# Editing a minibinder against a peptidase M41-like protein

The target is a peptidase M41-like protein from Phyllobacteriaceae, possibly a single domain of it, and the starting design is a 70-residue, three-helix minibinder. All structures and binding effects here come from computer modelling, not from measurement.

Target sequence: MTKYNNTPLVFTARTKTDDNYEPSNWIRREILKPQYHEAGHAVVARLTGFRVEWVSIDPAFIDNNAIAIENMCTGFGPVCMTISSDRLNPIVNPIGGLPRRGIRTKEDRETIIGYVIHVLAGPYVEREIDSASFDRTVCERDFGQVAMILSLAEPNRSARKKLLNVAHRRLNKMLDDHWASIQNVARALHIHRTLFGHQIDAIMSGVELPEAA

Starting binder: RINLYRFLLRLLRRFEDNDDDSDDELDREVIRYLRRKLRILEDYADRNDVADPDAITVDPDQAFAFLFSV

Computed backbone of the complex, before any changes:
Amino acid sequence: MTKYNNTPLVFTARTKTDDNYEPSNWIRREILKPQYHEAGHAVVARLTGFRVEWVSIDPAFIDNNAIAIENMCTGFGPVCMTISSDRLNPIVNPIGGLPRRGIRTKEDRETIIGYVIHVLAGPYVEREIDSASFDRTVCERDFGQVAMILSLAEPNRSARKKLLNVAHRRLNKMLDDHWASIQNVARALHIHRTLFGHQIDAIMSGVELPEAA
Amino acid sequence: RINLYRFLLRLLRRFEDNDDDSDDELDREVIRYLRRKLRILEDYADRNDVADPDAITVDPDQAFAFLFSV
């Protein structure tokens, strides 16, 4: 059994150099760091009830299928395209002028924790496979998304920290319990370069994908 | 359609105005994140000879994805 690092990866690098512009999806070294990072997002998204449209390390596929402005702005790095707006808008609604509801129900709280967990899963998985060379600056997008959703969903600062602490504990357990699925998705992503949601679900159910045609 | 640059500026202003007394690193992270997103739009406009990043408009789902997609 792999023992995961319990140290939180949140906001510990609070330096002014973190304000520097940096593309979030650099091509990383050949130990499959990008594939594991994205597999963490994809597997944990499914475990927390978010849909995954696709995940890809193929620049040509990403250029043709990602939202153009985001893809052009973020460079040519890997992408996990999750669908989160249908579950998040009732709680946080940052667009369109409707009042932001915030967390009001147990279901709302579980949704926000689930979003936070699946976003953190990328950096946490990447740290596990390469803790000696882990560079949190390539994950600043993930950390920013976490900070943004927590700030919109929960105005009380102490309560935000409690949500984050719960997310850390649950994520560590999910990584321990589901590491084989993460490995299988990362390896399949290396082979096929793009995986769709139904393929991720199949791999998580123990089904091997057919060979590429 | 949403003017993405102005939307992000309004959101940033909201967090900057509320952060003056805070020790909360989460609030600072939000400000850093939004400033990074604004720089991305400015760089995009510059690379594509768009005179003003205010000219960039998106639909609501694209704006949401720009903030929350992984």
């Amino acid at each position: 059994m792999t023992k995961y690092n319990n140290t939180p990866l949140v906001f510990t690098a609070r330096t002014k150099t973190d304000d520097n512009y940096e593309p979030s999806n650099w091509i990383r070294r050949e130990i499959l760091k990008p594939q594991y990072h994205e597999a963490g997002h994809a597997v944990v998204a499914r475990l927390t009830g978010f849909r995954v449209e696709w995940v890809s390390i193929d620049p040509a596929f990403i250029d043709n299928n990602a939202i153009a402005i985001e893809n052009m702005c973020t460079g040519f790095g890997p992408v996990c395209m999750t669908i989160s707006s249908d579950r998040l808008n009732p709680i946080v609604n940052p667009i369109g002028g409707l009042p932001r509801r915030g967390i009001r129900t147990k279901e709302d709280r579980e949704t926000i924790i689930g979003y936070v967990i699946h976003v953190l899963a990328g950096p946490y998985v990447e740290r596990e496979i390469d803790s000696a060379s882990f560079d949190r600056t390539v994950c600043e997008r993930d950390f920013g998304q976490v900070a943004m959703i927590l700030s919109l969903a929960e105005p009380n600062r102490s309560a935000r920290k409690k949500l984050l602490n719960v997310a850390h504990r649950r994520l560590n357990k999910m990584l321990d319990d589901h590491w084989a699925s993460i490995q299988n998705v990362a390896r399949a992503l290396h082979i096929h370069r793009t995986l769709f949601g139904h393929q991720i679900d199949a791999i998580m159910s123990g089904v091997e994908l057919p060979e590429a045609a | 359609r949403i003017n993405l640059y102005r939307f992000l500026l309004r959101l940033l202003r909201r967090f900057e105005d509320n952060d003056d007394d805070s020790d909360d690193e989460l609030d600072r992270e939000v400000i850093r994140y939004l400033r990074r997103k604004l720089r991305i739009l400015e760089d995009y406009a510059d690379r594509n000879d768009v005179a003003d990043p205010d000219a960039i408009t998106v639909d609501p789902d694209q704006a949401f994805a720009f903030l929350f997609s992984v």

The binder's first helix lies against target Pro94, Ile95, Met148 and Ser151. Its second follows the target helix bearing Phe143, Ala147 and Met148, reaching Met72 and Cys73 at its far end. At the near end, binder Asp24 and Asp27 pair with target Arg157, and Asp27 also with Arg160. The third helix sets binder Phe64 and Phe68 against a largely hydrophobic surface, and the tail ends beside target His41.

Each mutant carries edits to the binder and is compared with the parent sequence, meaning the best design so far.

## 1. Leu41Ala and Leu67Gln

Binder Leu41, in the second helix, rests against target Ile69, while binder Leu67, in the third, only grazes target Gln145. Once both edits are introduced, the design becomes a weaker binder in the prediction and is set aside.

Ala41 holds no steady contact, and Gln67 skims target Gln145 and Met148. The pose shifts, and binder Leu11 leaves target Met148. Losing either leucine's hydrophobic bulk could be responsible.

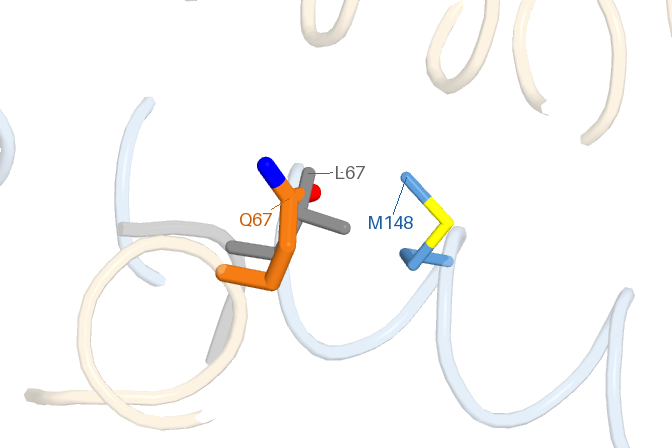
Leu67Gln near target Met148, with the old side chain gray, the new one orange and target residues blue. Dashes in these pictures mark polar contacts in a single prediction; the text counts only contacts that most of the models share.

## 2. Leu67Ala

Here only binder Leu67, with its light touch on target Gln145, is changed. The predicted affinity of this mutant, set against the parent sequence, comes out behind.

Ala67 skims target Gln145 and Met148, and binder Leu11 again loses target Met148. Since both replacements share that loss, Leu67 may brace the neighbouring hydrophobic side chains despite touching little of the target itself.

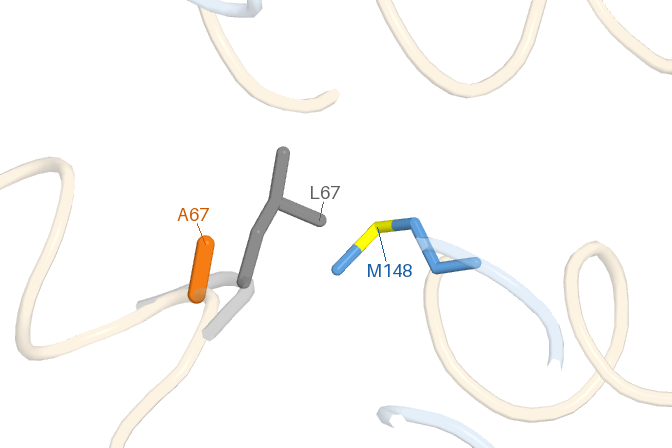
Leu67Ala beside target Met148.

## 3. Ile40Val and Asp61Glu

Binder Ile40, in the second helix, leans on target Cys73, and binder Asp61, in the third, brushes target Ser85. Against the target, this form is predicted to perform on a par with the parent sequence, which stays.

Val40 keeps the contact, and the longer Glu61 hydrogen-bonds to target Ser85. An exposed hydrogen bond often adds little, because water serves equally well as a partner.

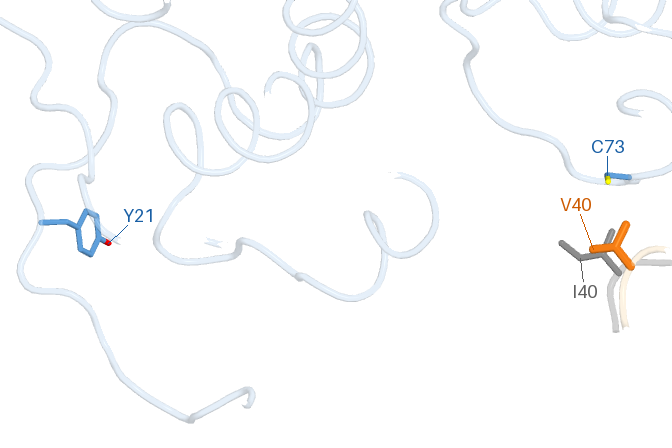
Ile40Val with target Tyr21 and Cys73.

## 4. Lys37Arg

Binder Lys37, in the second helix, sits near the like charge of target Arg141. Per the model, Lys37Arg probably enhances recognition of the target, and it joins the parent sequence.

Arg37 is still near that positive charge, and binder Arg47 loses its hydrogen bond to the backbone of target Met72. These contacts do not explain the gain.

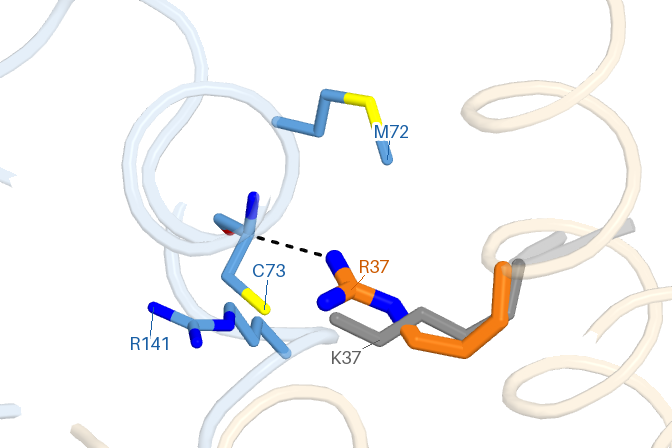
Lys37Arg with target Met72, Cys73 and Arg141.

## 5. Leu41Lys and Val58Gly

Binder Leu41 now just brushes target Met72, while binder Val58, in the loop before the third helix, contacts target Ile69. With these edits, the binder is expected to hold less tightly, and neither is kept.

Lys41 forms a salt bridge with target Glu70, but Gly58 has no lasting contact, and binder Phe15, Tyr33 and Tyr44 each lose some packing. The new bridge apparently cannot offset the lost hydrophobic surface or a floppier loop.

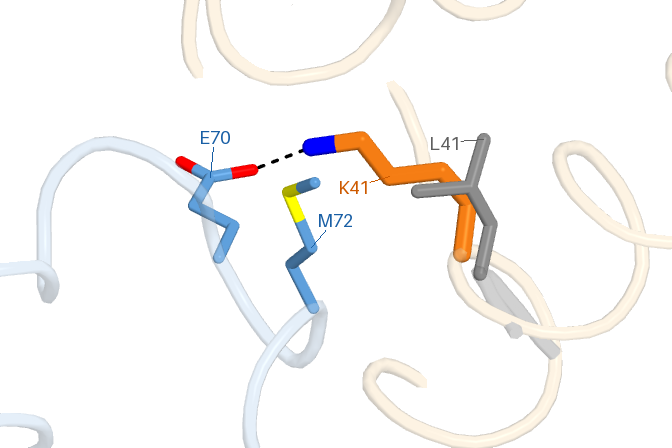
Leu41Lys with target Glu70 and Met72.

## 6. Ser69Gln

Binder Ser69, in the tail, uses its backbone to hydrogen-bond with target Arg141 and Gln145. In computed affinity, the Ser69Gln mutant comes out ahead and becomes the parent sequence.

Gln69 retains those bonds, adds one to the backbone of target Cys80 and lies against target Met81. Its longer side chain reaches a target strand, which plausibly anchors the tail.

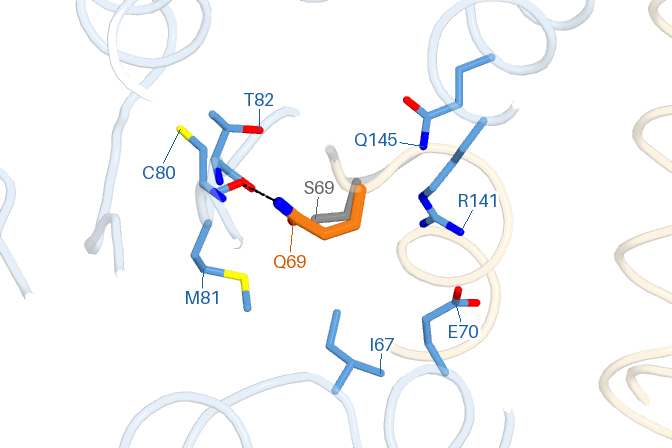
Ser69Gln among target Ile67, Glu70, Cys80, Met81, Thr82, Arg141 and Gln145.

## 7. Asn18Glu

Binder Asn18, late in the first helix, makes a backbone hydrogen bond to target Arg157. The Asn18Glu form performs about as well as the parent sequence in the model and is not adopted.

Glu18 makes the same bond without gaining a salt bridge. A contact through the backbone is probably fairly indifferent to this side-chain swap.

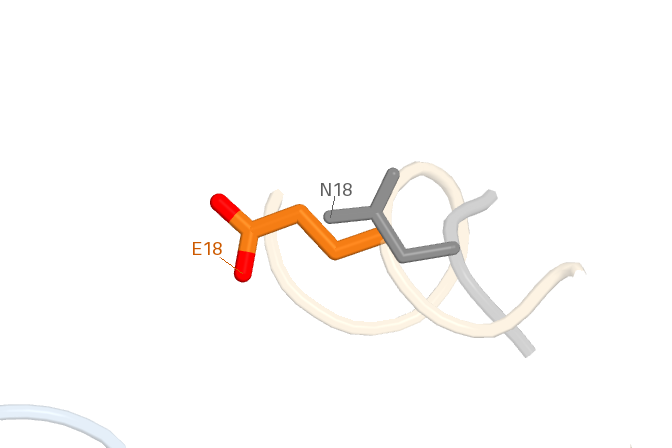
Asn18Glu, with no target residue close enough to draw.

## 8. Arg36Glu

Binder Arg36, in the second helix, lies along target Glu140, forming a salt bridge and a hydrogen bond to its backbone. Per the model, reversing the charge probably leaves recognition intact, and the parent sequence stands.

Glu36 has no persistent target contact. Attractive as the original pairing looks, it seems to contribute little.

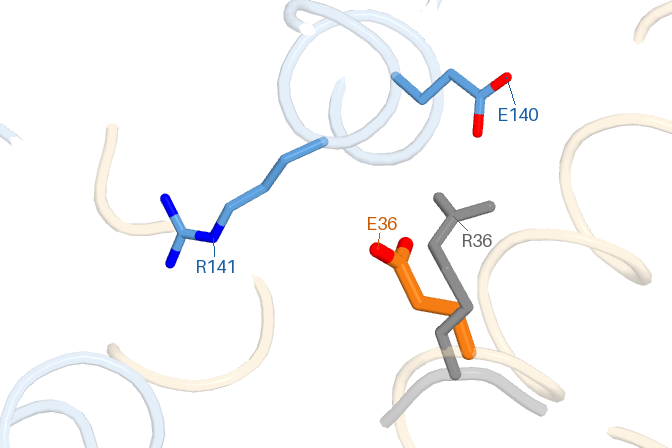
Arg36Glu with target Glu140 and Arg141.

## 9. Phe7Leu

Binder Phe7, in the first helix, covers target Pro94 and Ile95. Once Phe7Leu is introduced, predicted binding is neither tighter nor weaker, so the parent sequence is unchanged.

Leu7 keeps only target Ile95, while binder Leu41 and Tyr44 pick up target Ile69. A smaller hydrophobic side chain appears sufficient here.

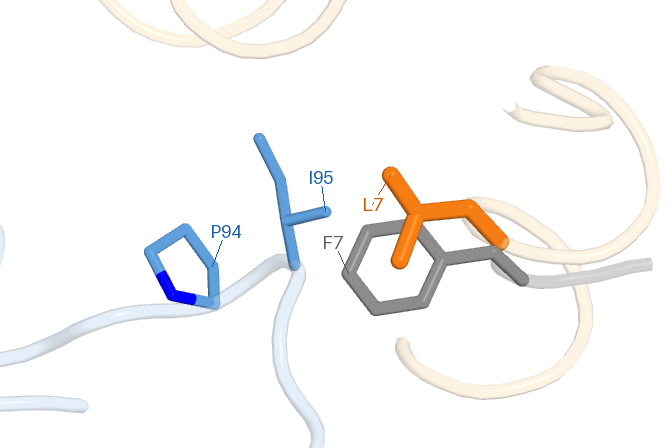
Phe7Leu with target Pro94 and Ile95.

## 10. Phe68Leu

Binder Phe68, in the third helix, nestles among target Pro94, Tyr115, Met148, Ile149 and Leu152, with a backbone hydrogen bond to Tyr115. The mutant's modelled affinity comes out even with that of the parent sequence, which keeps Phe68.

Leu68 preserves the bond and still meets target Met148 and Ile149, and binder Leu67 now contacts Met148 too. The pocket seems not to require an aromatic ring.

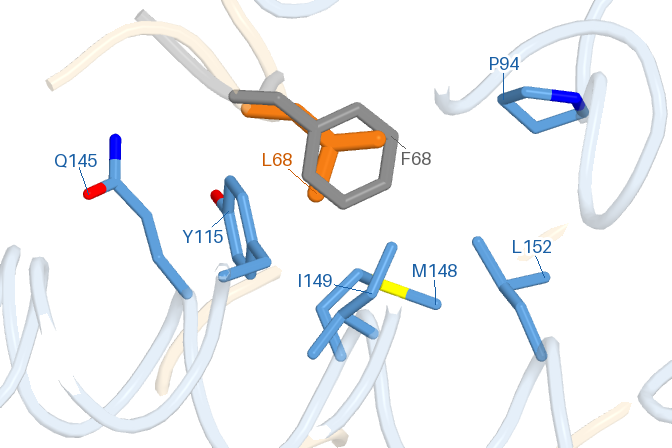
Phe68Leu among target Pro94, Tyr115, Gln145, Met148, Ile149 and Leu152.

## 11. Phe15Ile, Leu41Met, Ala63Ile and Phe68Tyr

Binder Phe15 rests on target Met148 and Ser151, binder Leu41 grazes target Ile69, and binder Ala63 sits against target Ile95. Binder Phe68 fills the pocket just described. Against the target, this form is predicted to perform far worse than the parent sequence and is dropped.

Ile15, Ile63 and Tyr68 make only glancing contacts, and Met41 no steady one. Tyrosine's hydroxyl may suit the greasy pocket poorly, or isoleucine may crowd position 63, but the effects cannot be separated.

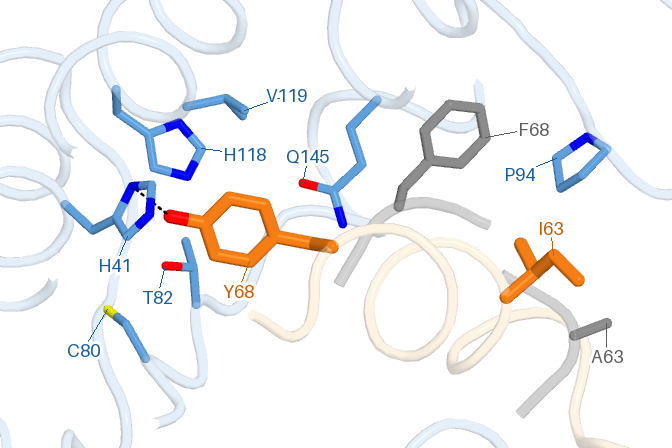
Phe68Tyr and Ala63Ile, with target residues including Pro94, His118, Val119 and Gln145.

## 12. Arg14Phe, Val30Thr, Arg32Glu and Arg37Glu

Binder Arg14 contacts target Pro99, binder Val30 lies on target Ala147 and Met148, and binder Arg32 has no steady partner. Binder Arg37, still near target Arg141, by now bridges to target Glu70. Per the model, these edits together probably leave recognition as it was, and the mutant is not taken forward.

Phe14 meets target Leu98, and Thr30 hydrogen-bonds to target Ser151 and the Ala147 backbone. Glu32 remains unengaged, and Glu37 loses the bridge. Gains and losses may be cancelling.

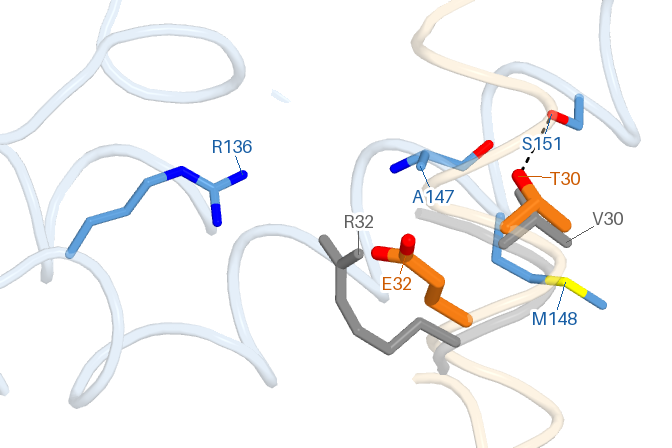
Val30Thr and Arg32Glu with target Arg136, Ala147, Met148 and Ser151.

## 13. Arg37Tyr, Ala65Asp, Phe66Ile and Val70Ile

Binder Arg37 pairs with target Glu70, binder Ala65 touches target Ile67, and binder Phe66 skims target Ile69, Glu70 and Arg141. The terminal Val70 sits against target His41, Cys80 and Val119. Once these edits are made, the design becomes a much weaker binder in the model and is discarded.

Tyr37 trades the bridge for target Cys73, which binder Ile40 loses. Asp65 hydrogen-bonds to target Ser85, Ile66 meets target Ile69, and Ile70 exchanges target Cys80 for His118. Putting a charge where alanine met a hydrophobic partner is one possible cause among several.

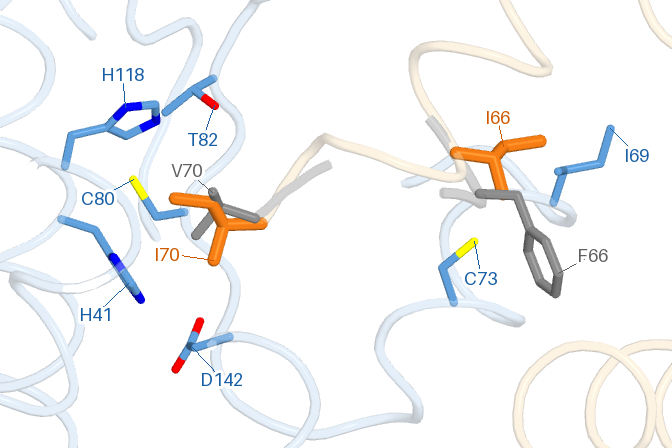
Val70Ile and Phe66Ile, with target residues including His41, Ile69, Cys73 and His118.

## 14. Phe7Trp, Asp24Gln, Asp27Tyr and Phe68Val

Binder Phe7 covers target Pro94 and Ile95, and binder Phe68 occupies its pocket. Binder Asp24 bridges to target Arg157, and binder Asp27 to both Arg157 and Arg160. Set against the parent sequence, this mutant falls behind in predicted affinity and is not kept.

Trp7 retains only target Pro94, and Val68 shifts to target Ser85 and Leu88 while keeping its backbone bond. Gln24 and Tyr27 form no bridges, although binder Asp23 steps in at target Arg160. Both the lost charge pairs and the underfilled pocket could contribute.

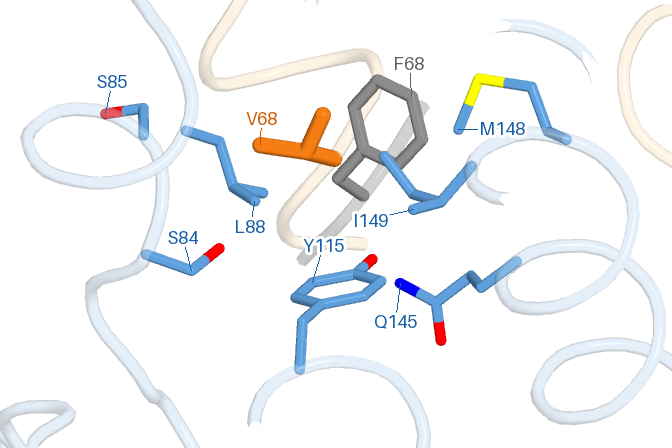
Phe68Val among target Ser84, Ser85, Leu88, Tyr115, Gln145, Met148 and Ile149.

## 15. Ala63Asp

Binder Ala63, in the third helix, presents its methyl group to target Ile95. The Ala63Asp form is computed to perform far worse than the parent sequence, so alanine stays.

Asp63 finds no steady partner, and the disturbance spreads: binder Glu29 leaves target Phe143 and Ala147, and binder Arg36 loses its salt bridge. Burying a carboxylate against isoleucine is costly, which probably forces the binder to reseat. Together with the earlier Ile63 mutant, this suggests a spot for something small and nonpolar.

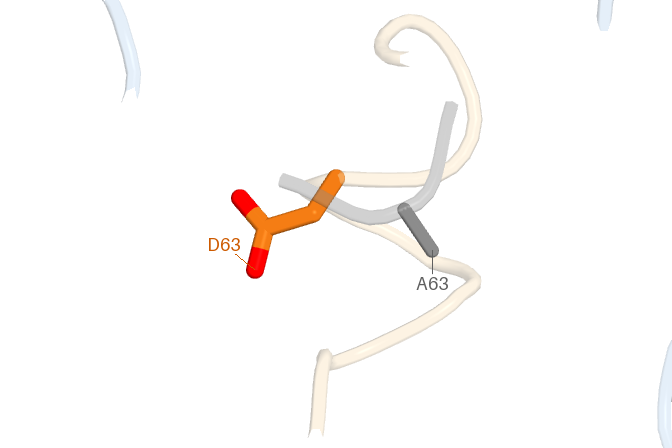
Ala63Asp, with the old binder overlaid on the new pose and no target residue close enough to draw.

## 16. Asn18Ala, Ile40Ser, Ile56Asn and Ala65Thr

Binder Asn18 bonds through its backbone to target Arg157, and binder Ile40 contacts target Cys73 and Thr74. Binder Ile56, in a loop, brushes target Ile69, and binder Ala65 touches target Ile67. Per the model, this set probably impairs recognition, and the parent sequence remains.

Ala18 loses the bond and Ser40 keeps only target Cys73, while Asn56 and Thr65 keep their predecessors' partners. Making both isoleucines polar may weaken packing at the interface or within the binder.

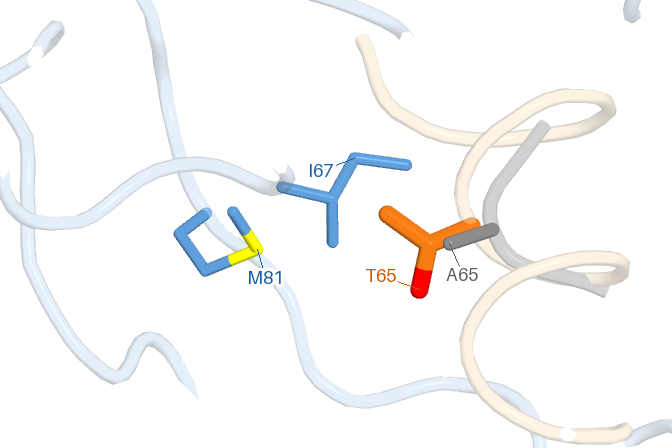
Ala65Thr with target Ile67 and Met81.

## 17. Leu26Ile and Val30Thr

In the second helix, binder Leu26 contacts target Phe11, Ala147 and Arg160, and binder Val30 lies on target Ala147 and Met148. With both edits introduced, the design becomes a tighter binder in the prediction and takes over as the parent sequence.

Ile26 adds target Leu150. Thr30 keeps target Met148 and again hydrogen-bonds to target Ser151 and the Ala147 backbone. Threonine offers valine's shape plus a hydroxyl, which plausibly suits this partly polar patch. Its earlier appearance was in a neutral mutant, however, and neither edit is tested alone.

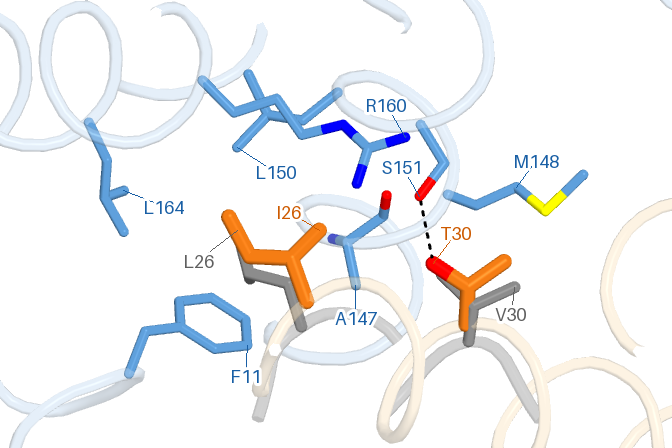
Leu26Ile and Val30Thr with target Phe11, Ala147, Met148, Leu150, Ser151, Arg160 and Leu164.

## 18. Phe7Leu, Leu11His, Asp19Ala and Val70Pro

In the first helix, binder Phe7 covers target Pro94 and Ile95, Leu11 grazes target Pro94 and Met148, and Asp19 bridges to target Arg157. Binder Val70 rests against target His41 and His118. The expected affinity of this mutant comes out ahead of the parent sequence, and all its edits are kept.

His11 presses against target Pro94 and Met148 and hydrogen-bonds to the Pro94 backbone. Leu7 holds target Ile95, Ala19 gives up the bridge, and Pro70 keeps target His41. Phe7Leu alone was neutral earlier, so the histidine's added contacts or a stiffer tail are likelier explanations, though neither is isolated.

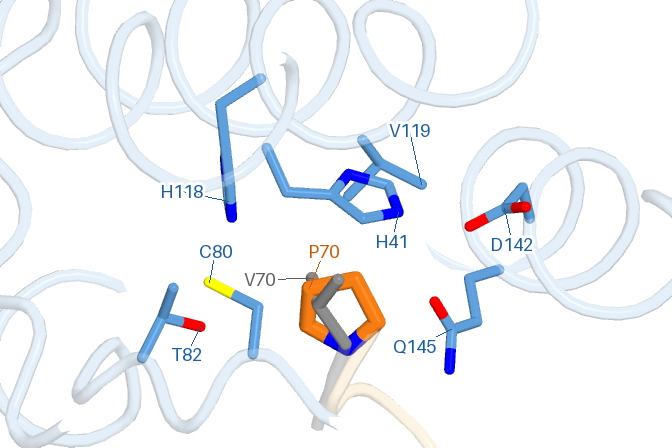
Val70Pro, with target residues including His41, Cys80, Thr82, His118 and Val119.

## What this target wants from a binder

The best design overall is mutant 18, carrying Phe7Leu, Leu11His, Asp19Ala, Leu26Ile, Val30Thr, Lys37Arg, Ser69Gln and Val70Pro. Its interface is modelled with confidence, and it is predicted to bind far better than the starting design.

Final binder: RINLYRLLLRHLRRFEDNADDSDDEIDRETIRYLRRRLRILEDYADRNDVADPDAITVDPDQAFAFLFQP

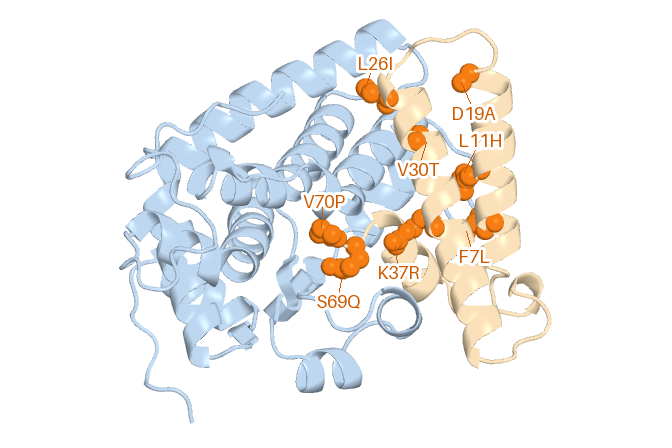
The final complex, with the target pale blue, the binder pale orange and side chains that differ from the start as orange spheres.

The predictions favor hydrophobic coverage of target Pro94, Ile95 and Met148. On the binder, that means phenylalanine or leucine at positions 7 and 68, leucine at 67 and a small nonpolar residue at 63. Tyr33, Leu34 and Phe64 also line this surface, though they are never varied.

Around it, the model favors polar side chains that reach the target's backbone. Binder Gln69 has the clearest support, while His11 and Thr30, like the hydrophobic Ile26, gain only in combination. Arginine is preferred to lysine at binder position 37, and the acids at 24 and 27 look worth keeping opposite target Arg157 and Arg160. Binder positions 18 and 36 each tolerate glutamate.

Above all, the predictions argue against an acid at binder position 63. They also disfavor shrinking Leu67 and, less certainly, putting tyrosine or valine at 68 or trading hydrophobic packing for a surface salt bridge.